# Minibinder design against an AcrR family transcriptional regulator

The target is an AcrR family transcriptional regulator from Pseudomonadota.

Target sequence: MAAATSTREEVVDTLMQVFRDYGYDGASLSILSEATGLGRSSLYHYFPNGKSDMGTAVLLRAGEFVRDNMLAPLAAQGDPRARMQAFAAALDTFYAGGKNACLTNVFAVGEAGDLFGKRLGERLQILINALADVAHEAGFADADARRRAEDVVISIHGALVVSHAMGDTAIFRRVVGELAERLLGE

Starting binder: MSPELEKKLSDIFKEMFADKDVSAPDLDEILSSLLELSKKAVDKGMTEEQTIKFFEKLLEFAAYVY

Backbone model:
């Protein structure tokens, strides 16, 4: 019986989930092979340098989502609160309502940190800058806009950690629902 | 979106990725994505200047992967 062939996108989405579940260092080639249904030779065909190429592919895939669905609404024109609502909706999708682990934590420490930590820091800085621009457009002074933008990013990551540790996604959903007020409120 | 604006955005893209080691199919995919978002932005009333700034912000984010 012929097995269905996964697309490269489907393989990368599976790799992303494995890295979220096990961490980068904890995701052995055996675990990655089992999860994708691909033998080692097939994995190395798609990812010649092994796990580091898989990590790069996951970051590219995640980056496309963030760019298109989070950064684009923030960079657009129009009502700052509506743009923040679009951003919050994309966060909810990206983290499956709080069920998925933070990719920053997955790739910021250990071997992953050495390989990917700078890229993650630069991406977070661009996201913070985009949020600060929204707050500045709404009338907040540069220093205040930046502190508010940083607080938004901090609260997202804190909510993921706390929600995951407590097994309660309601915390994440509440924090995400309050992000527009955190950035733009008085 | 006018052909003149589309060419301008494509030129900005090519300059950003000129020194990057990225396959031709991947470059085409990234550019197509960014142009599609820019076309939607123009359709929603963004000016040429606003659309260029929008595109540049998204392009900068994309370039930090490569």
């Amino acid at each position: 019986m012929a097995a269905a062939t996964s697309t490269r996108e489907e393989v990368v989405d599976t790799l992303m989930q494995v890295f979220r579940d096990y961490g980068y260092d904890g995701a052995s080639l055996s675990i990655l092979s089992e999860a994708t249904g691909l033998g080692r030779s097939s994995l190395y065909h798609y990812f010649p340098n092994g796990k580091s190429d898989m990590g790069t592919a996951v970051l590219l895939r995640a980056g496309e989502f963030v760019r298109d669905n989070m950064l684009a609404p923030l960079a657009a024109q129009g009502d700052p609160r509506a743009r923040m609502q679009a951003f919050a909706a994309a966060l909810d999708t990206f983290y499956a309502g709080g069920k998925n682990a933070c990719l920053t934590n997955v790739f910021a420490v250990g071997e992953a940190g050495d390989l990917f930590g700078k890229r993650l820091g630069e991406r977070l800085q661009i996201l913070i800058n985009a949020l600060a621009d929204v707050a500045h457009e709404a009338g907040f002074a540069d220093a205040d806009a930046r502190r508010r933008a940083e607080d938004v990013v901090i609260s997202i990551h804190g909510a993921l950690v706390v929600s995951h540790a407590m097994g309660d996604t309601a915390i994440f959903r509440r924090v995400v629902g309050e992000l527009a007020e955190r950035l733009l409120g008085e | 979106m006018s052909p003149e604006l589309e060419k301008k955005l494509s030129d900005i893209f090519k300059e950003m990725f000129a020194d990057k080691d990225v396959s031709a199919p991947d470059l085409d995919e990234i550019l197509s994505s960014l142009l599609e978002l820019s076309k939607k932005a123009v359709d929603k009333g963004m000016t040429e200047e606003q659309t260029i700034k929008f595109f540049e912000k998204l392009l900068e984010f994309a370039a930090y992967v490569y």

All structures and effects described here come from computation, not from experiment.

## The second helix and the center of the interface

Trial 1 makes the binder substitutions E29Y and V65A. E29 lies near the target's like-charged E9 and E64, while V65 rests against target L60 and R123. The pair is predicted to bind better than the start and becomes the working design. Y29 touches and hydrogen-bonds to target E64, whereas A65 only grazes L60, R119 and R123. Replacing repulsion with a hydrogen bond is a plausible reason, though the smaller residue at 65 may also help.

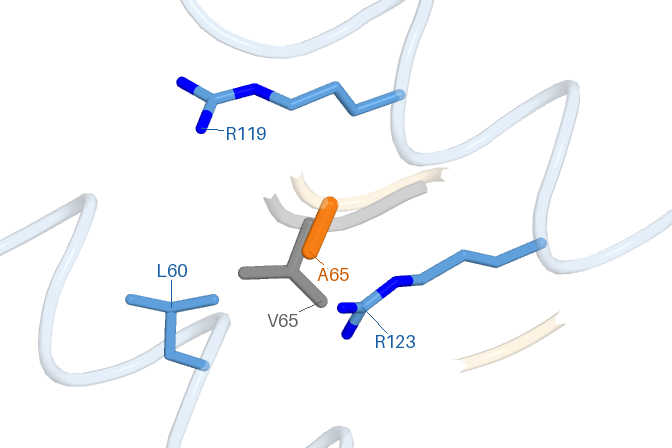
V65A beside target L60, R119 and R123, with the old side chain gray, the new one orange and target residues blue. The close-ups each come from a single predicted structure, whose polar contacts are dashed; only those that persist from model to model count as bonds in the text.

Trial 2 combines A41Q, at a second-helix position with no steady target contact, and F61W, on the third helix. F61 sits among target G63, V66, R67, L71, R123 and I126. The variant outperforms the working design in silico, and both changes are kept. W61 retains those neighbors and hydrogen-bonds to the G63 backbone, while Q41 brushes target A76 and Q77. Binder L37 and K57 lose contact with D68 and A75, respectively. Tryptophan probably suits this largely nonpolar pocket because its ring NH can reach the backbone that glycine leaves exposed.

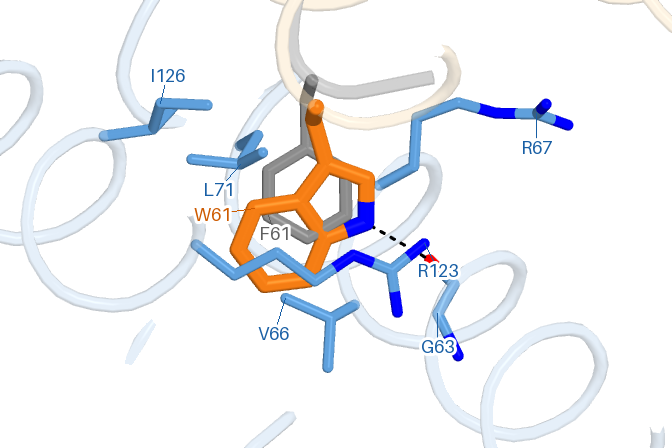
F61W among target G63, V66, R67, L71, R123 and I126.

## The face of the third helix

Trial 3 introduces F54L and K57Y. F54 covers the target's A72, A75 and A76, and K57 forms a salt bridge with target D133. By the model, the result is far less likely to bind than the working design. No reliable bound arrangement emerges, so the cause is uncertain, but the pair removes both a broad ring over the alanines and a charge partner for D133.

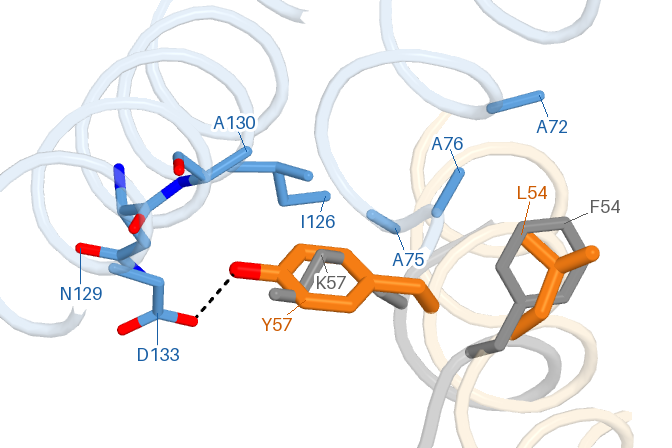
F54L and K57Y near target A72, A75, A76, I126 and D133.

Trial 4 pairs L58Y with Y64I. L58 nestles against target R67, L71 and A72, and Y64 lies on target E122 and I126. This variant scores far below the working design, and the model cannot place it with confidence. Tyrosine may be too bulky for the leucine's space, although isoleucine at 64 could share the blame.

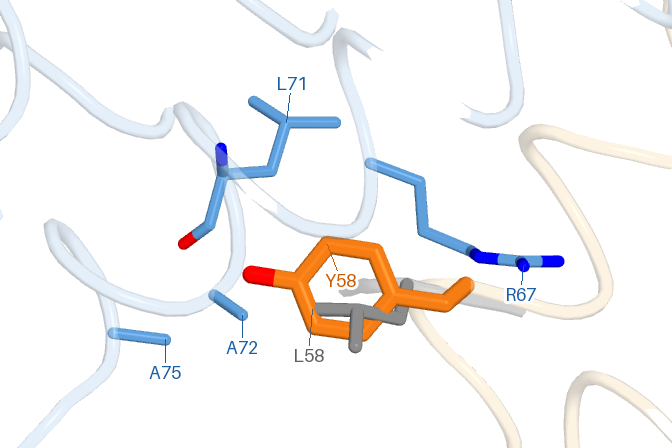
L58Y beside target R67, L71, A72 and A75.

Trial 5 applies L58M to the same leucine, along with W61Y at the tryptophan bonded to target G63. It is predicted to bind worse than the working design. M58 keeps the leucine's neighbors, and Y61 stays in the pocket but hydrogen-bonds to target R123 instead. Binder L37 regains D68, while F54 loses A76. The smaller ring and missing backbone bond may explain the decline, as may methionine's greater flexibility.

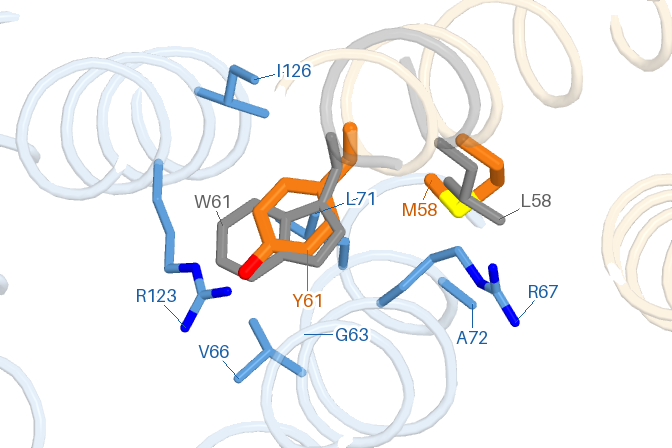
W61Y and L58M with target G63, V66, R67, L71, A72, R123 and I126.

Trial 6 makes L37A and Y64D. L37 only skims target R67 and D68, while Y64 contacts E122 and I126. The pair is predicted to be tolerated, with about the same result as the working design, which stays as it is. A37 has no steady contact, and binder A65 loses a backbone hydrogen bond to target R119. D64 touches I126 and forms a salt bridge with R123 but also sits near the acidic E122, so attraction and repulsion may cancel.

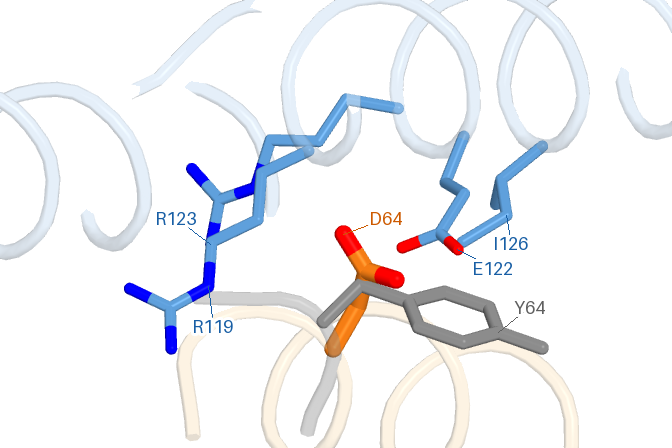
Y64D among target R119, E122, R123 and I126.

Trial 7 tests L58N and E60F. L58 lies against target R67, L71 and A72, and E60 just reaches target I126. The combination underperforms the working design by a wide margin in silico. It yields no dependable complex. A polar amide at 58 would plausibly be costly to bury, but the effect of F60 cannot be separated out.

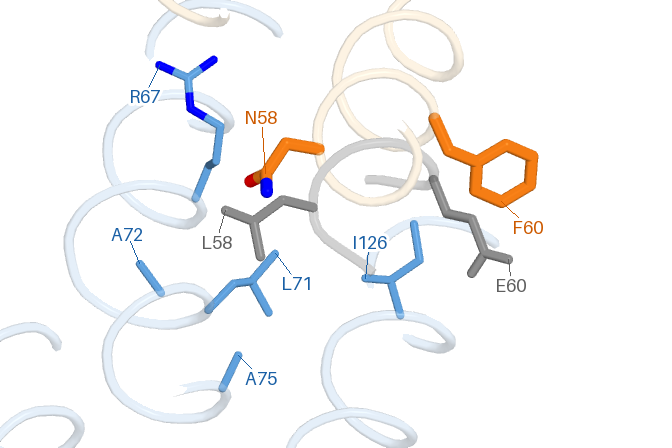
L58N and E60F near target R67, L71, A72, A75 and I126.

## The rim and the flanking charges

Trial 8 combines Q41H with A65V. Q41 lightly touches target A76 and Q77, and the backbone of A65 hydrogen-bonds to target R119. The variant scores below the working design. H41 grazes A72 and A76, while V65 keeps the backbone bond and meets L60. Binder S33 gains a hydrogen bond to R67 and L37 contacts D68, but M46 loses A76. These contacts give no clear explanation, though the result agrees with trial 1 in favoring the variant with alanine at 65.

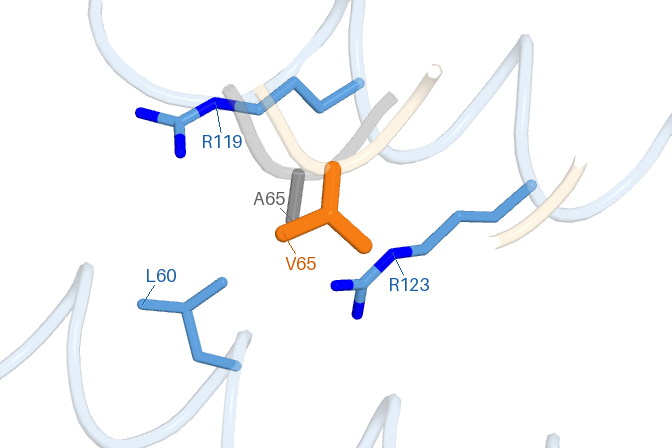
A65V beside target L60, R119 and R123.

Trial 9 brings together L34Q and L58Y, replacing two leucines that lean on target R67, with L58 also touching L71 and A72. The pair is predicted to be severely damaging, and its position on the target is unresolved. Tyrosine at 58 has now fared badly with different partners, which strengthens the suspicion of crowding without isolating it.

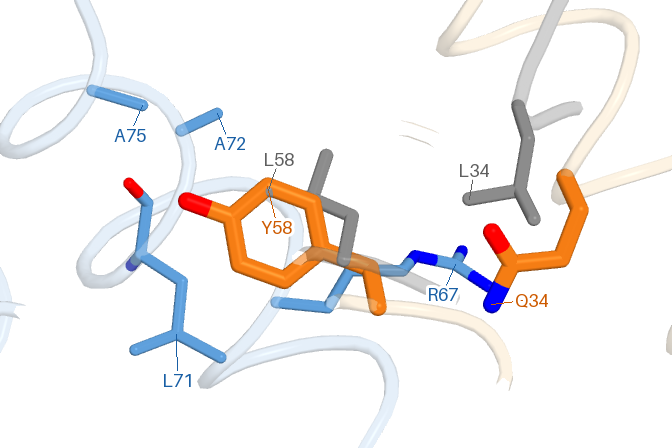
L34Q and L58Y near target R67, L71, A72 and A75.

Trial 10 introduces A62D and Y64K. A62 has no lasting target contact, and Y64 rests on target E122 and I126. The variant is more likely to bind, by the model, and becomes the working design. D62 lies against target R67 and forms a salt bridge with it, as binder L34 loses touch with that arginine. K64 keeps the tyrosine's neighbors. The new bridge is the most visible gain, though lysine may also suit the negative charge of E122.

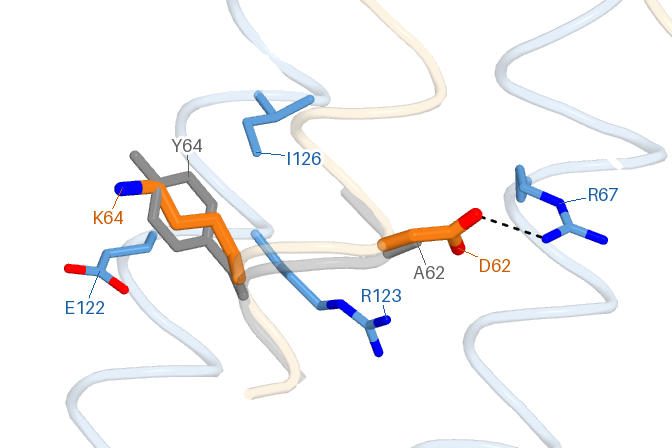
A62D and Y64K with target R67, E122, R123 and I126.

Trial 11 makes M46I and E60D. M46 reaches from a binder loop to target A76 and Q77, and E60 now rests on target I126. The pair is predicted to bind far worse than the working design. With no trustworthy complex, the reason is open. Both side chains lose reach, and aspartate is less favorable in a helix than glutamate.

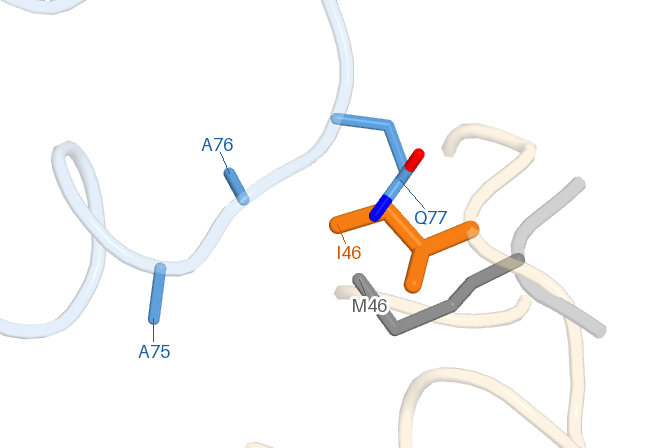
M46I laid onto the earlier design's pose, near target A75, A76 and Q77.

Trial 12 pairs Q50V with A65L. Q50 touches and hydrogen-bonds to target Q77, while A65 bonds through its backbone to target R119. The variant scores far below the working design and finds no convincing placement. Valine's side chain cannot hydrogen-bond to Q77, and leucine adds bulk at 65, so either could be responsible.

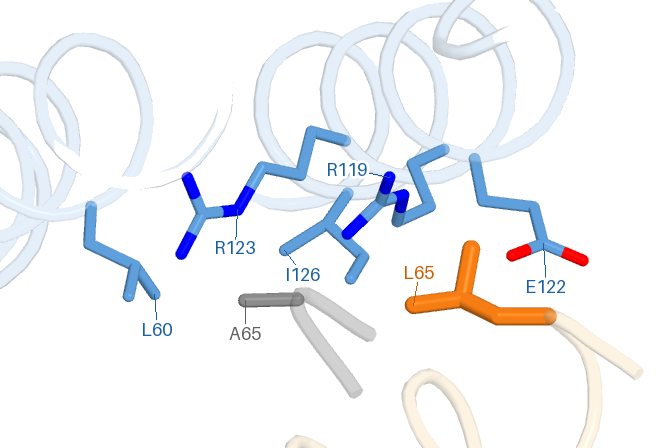
A65L laid onto the earlier design's pose, near target L60, R119, E122, R123 and I126.

## The C-terminal region and peripheral contacts

Trial 13 tests L37Y and K64P. L37 is in faint contact with target R67 and D68, and K64 lies along E122 and I126. By the model, this design is much less likely to bind than the working one. Y37 touches and hydrogen-bonds to D68, but P64 only brushes E122. Binder Y29 loses target E64 entirely, and Q50 no longer lies against Q77. Proline probably distorts the helix, although Y37 could also shift the fit.

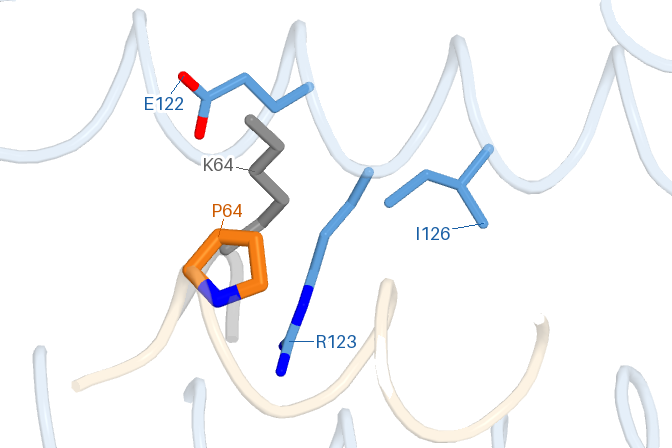
K64P beside target E122, R123 and I126.

Trial 14 combines A65L and Y66I. A65 holds the backbone bond to target R119, and the terminal Y66 touches target L60. The pair underperforms the working design in silico. L65 keeps the bond and adds L59, L60 and R123, while I66 stays on L60. Binder L34 and L37 regain R67 and D68, respectively, but Q50 loses Q77, hydrogen bond included. Extra bulk at one end may tilt the helix away at the other.

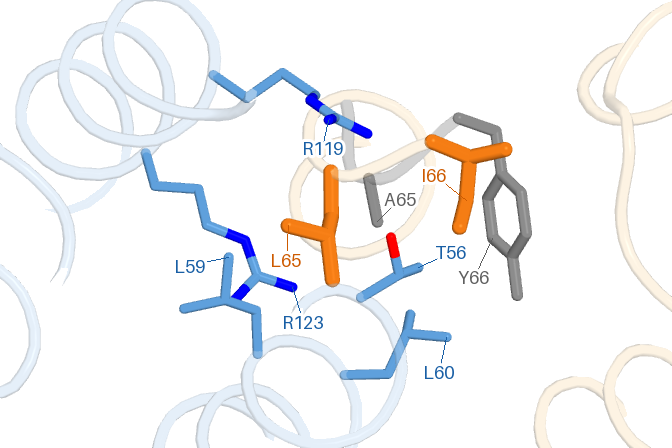
A65L and Y66I near target T56, L59, L60, R119 and R123.

Trial 15 makes D62M and K64R. D62 is salt-bridged to target R67, and K64 contacts E122 and I126. The variant is predicted to bind worse than the working design. M62 touches R67 without pairing its charge, while R64 keeps both neighbors and gains a salt bridge to E122. Binder S33 and L37 pick up R67, and Q50 fits less closely against Q77. The bridge to R67 may therefore be worth more than one to E122.

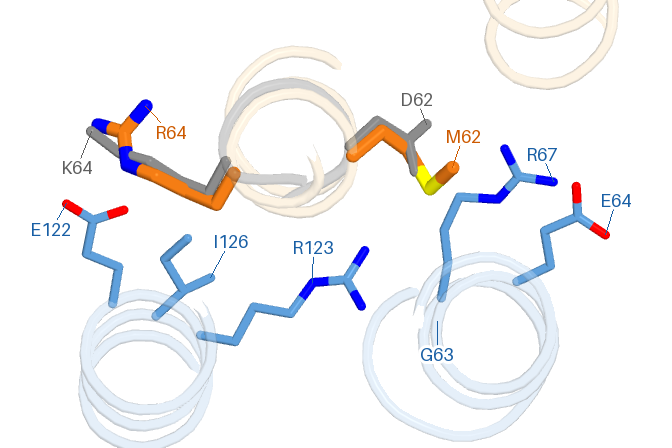
D62M and K64R with target G63, E64, R67, E122, R123 and I126.

Trial 16 introduces S33A and M46Q. S33 grazes target R67, and M46 touches target A76 and Q77. The result scores about level with the working design and is not carried forward. A33 still skims R67, and Q46 keeps Q77 but loses A76. Glutamine's length, close to methionine's, may be enough at this edge.

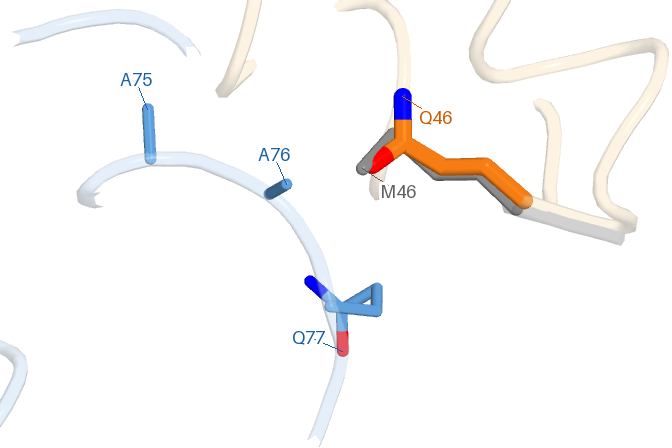
M46Q beside target A75, A76 and Q77.

## What the target favors

The best design comes from trial 10 and carries E29Y, A41Q, F61W, A62D, Y64K and V65A. It is predicted to bind far better than the start, with a confidently modelled interface.

Final binder: MSPELEKKLSDIFKEMFADKDVSAPDLDYILSSLLELSKKQVDKGMTEEQTIKFFEKLLEWDAKAY

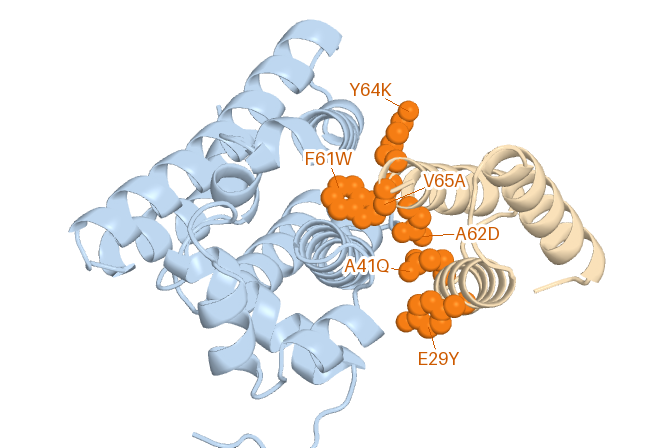
The final complex, with the target pale blue, the binder pale orange and side chains that differ from the start as orange spheres.

Every trial changes two residues, so individual preferences are inferences. The predictions favor a nonpolar center on the binder's third helix: F54 over the target's alanines, L58 against L71 and A72, and W61 in the pocket by G63, bonded to its backbone. Around this center they favor complementary polar groups, with binder D62 facing target R67, K57 facing D133, Q50 facing Q77, and a neutral hydrogen-bonding residue such as Y29 facing E64.

Binder position 65 appears to do best small, and 46 with a long side chain. Position 64 accepts varied chemistry, with lysine in the best design, while 33 and 37 tolerate alanine. The predictions argue against tyrosine or asparagine at 58, proline at 64, shortening 46 and 60 together, and trading established hydrogen bonds or salt bridges for extra nonpolar contact.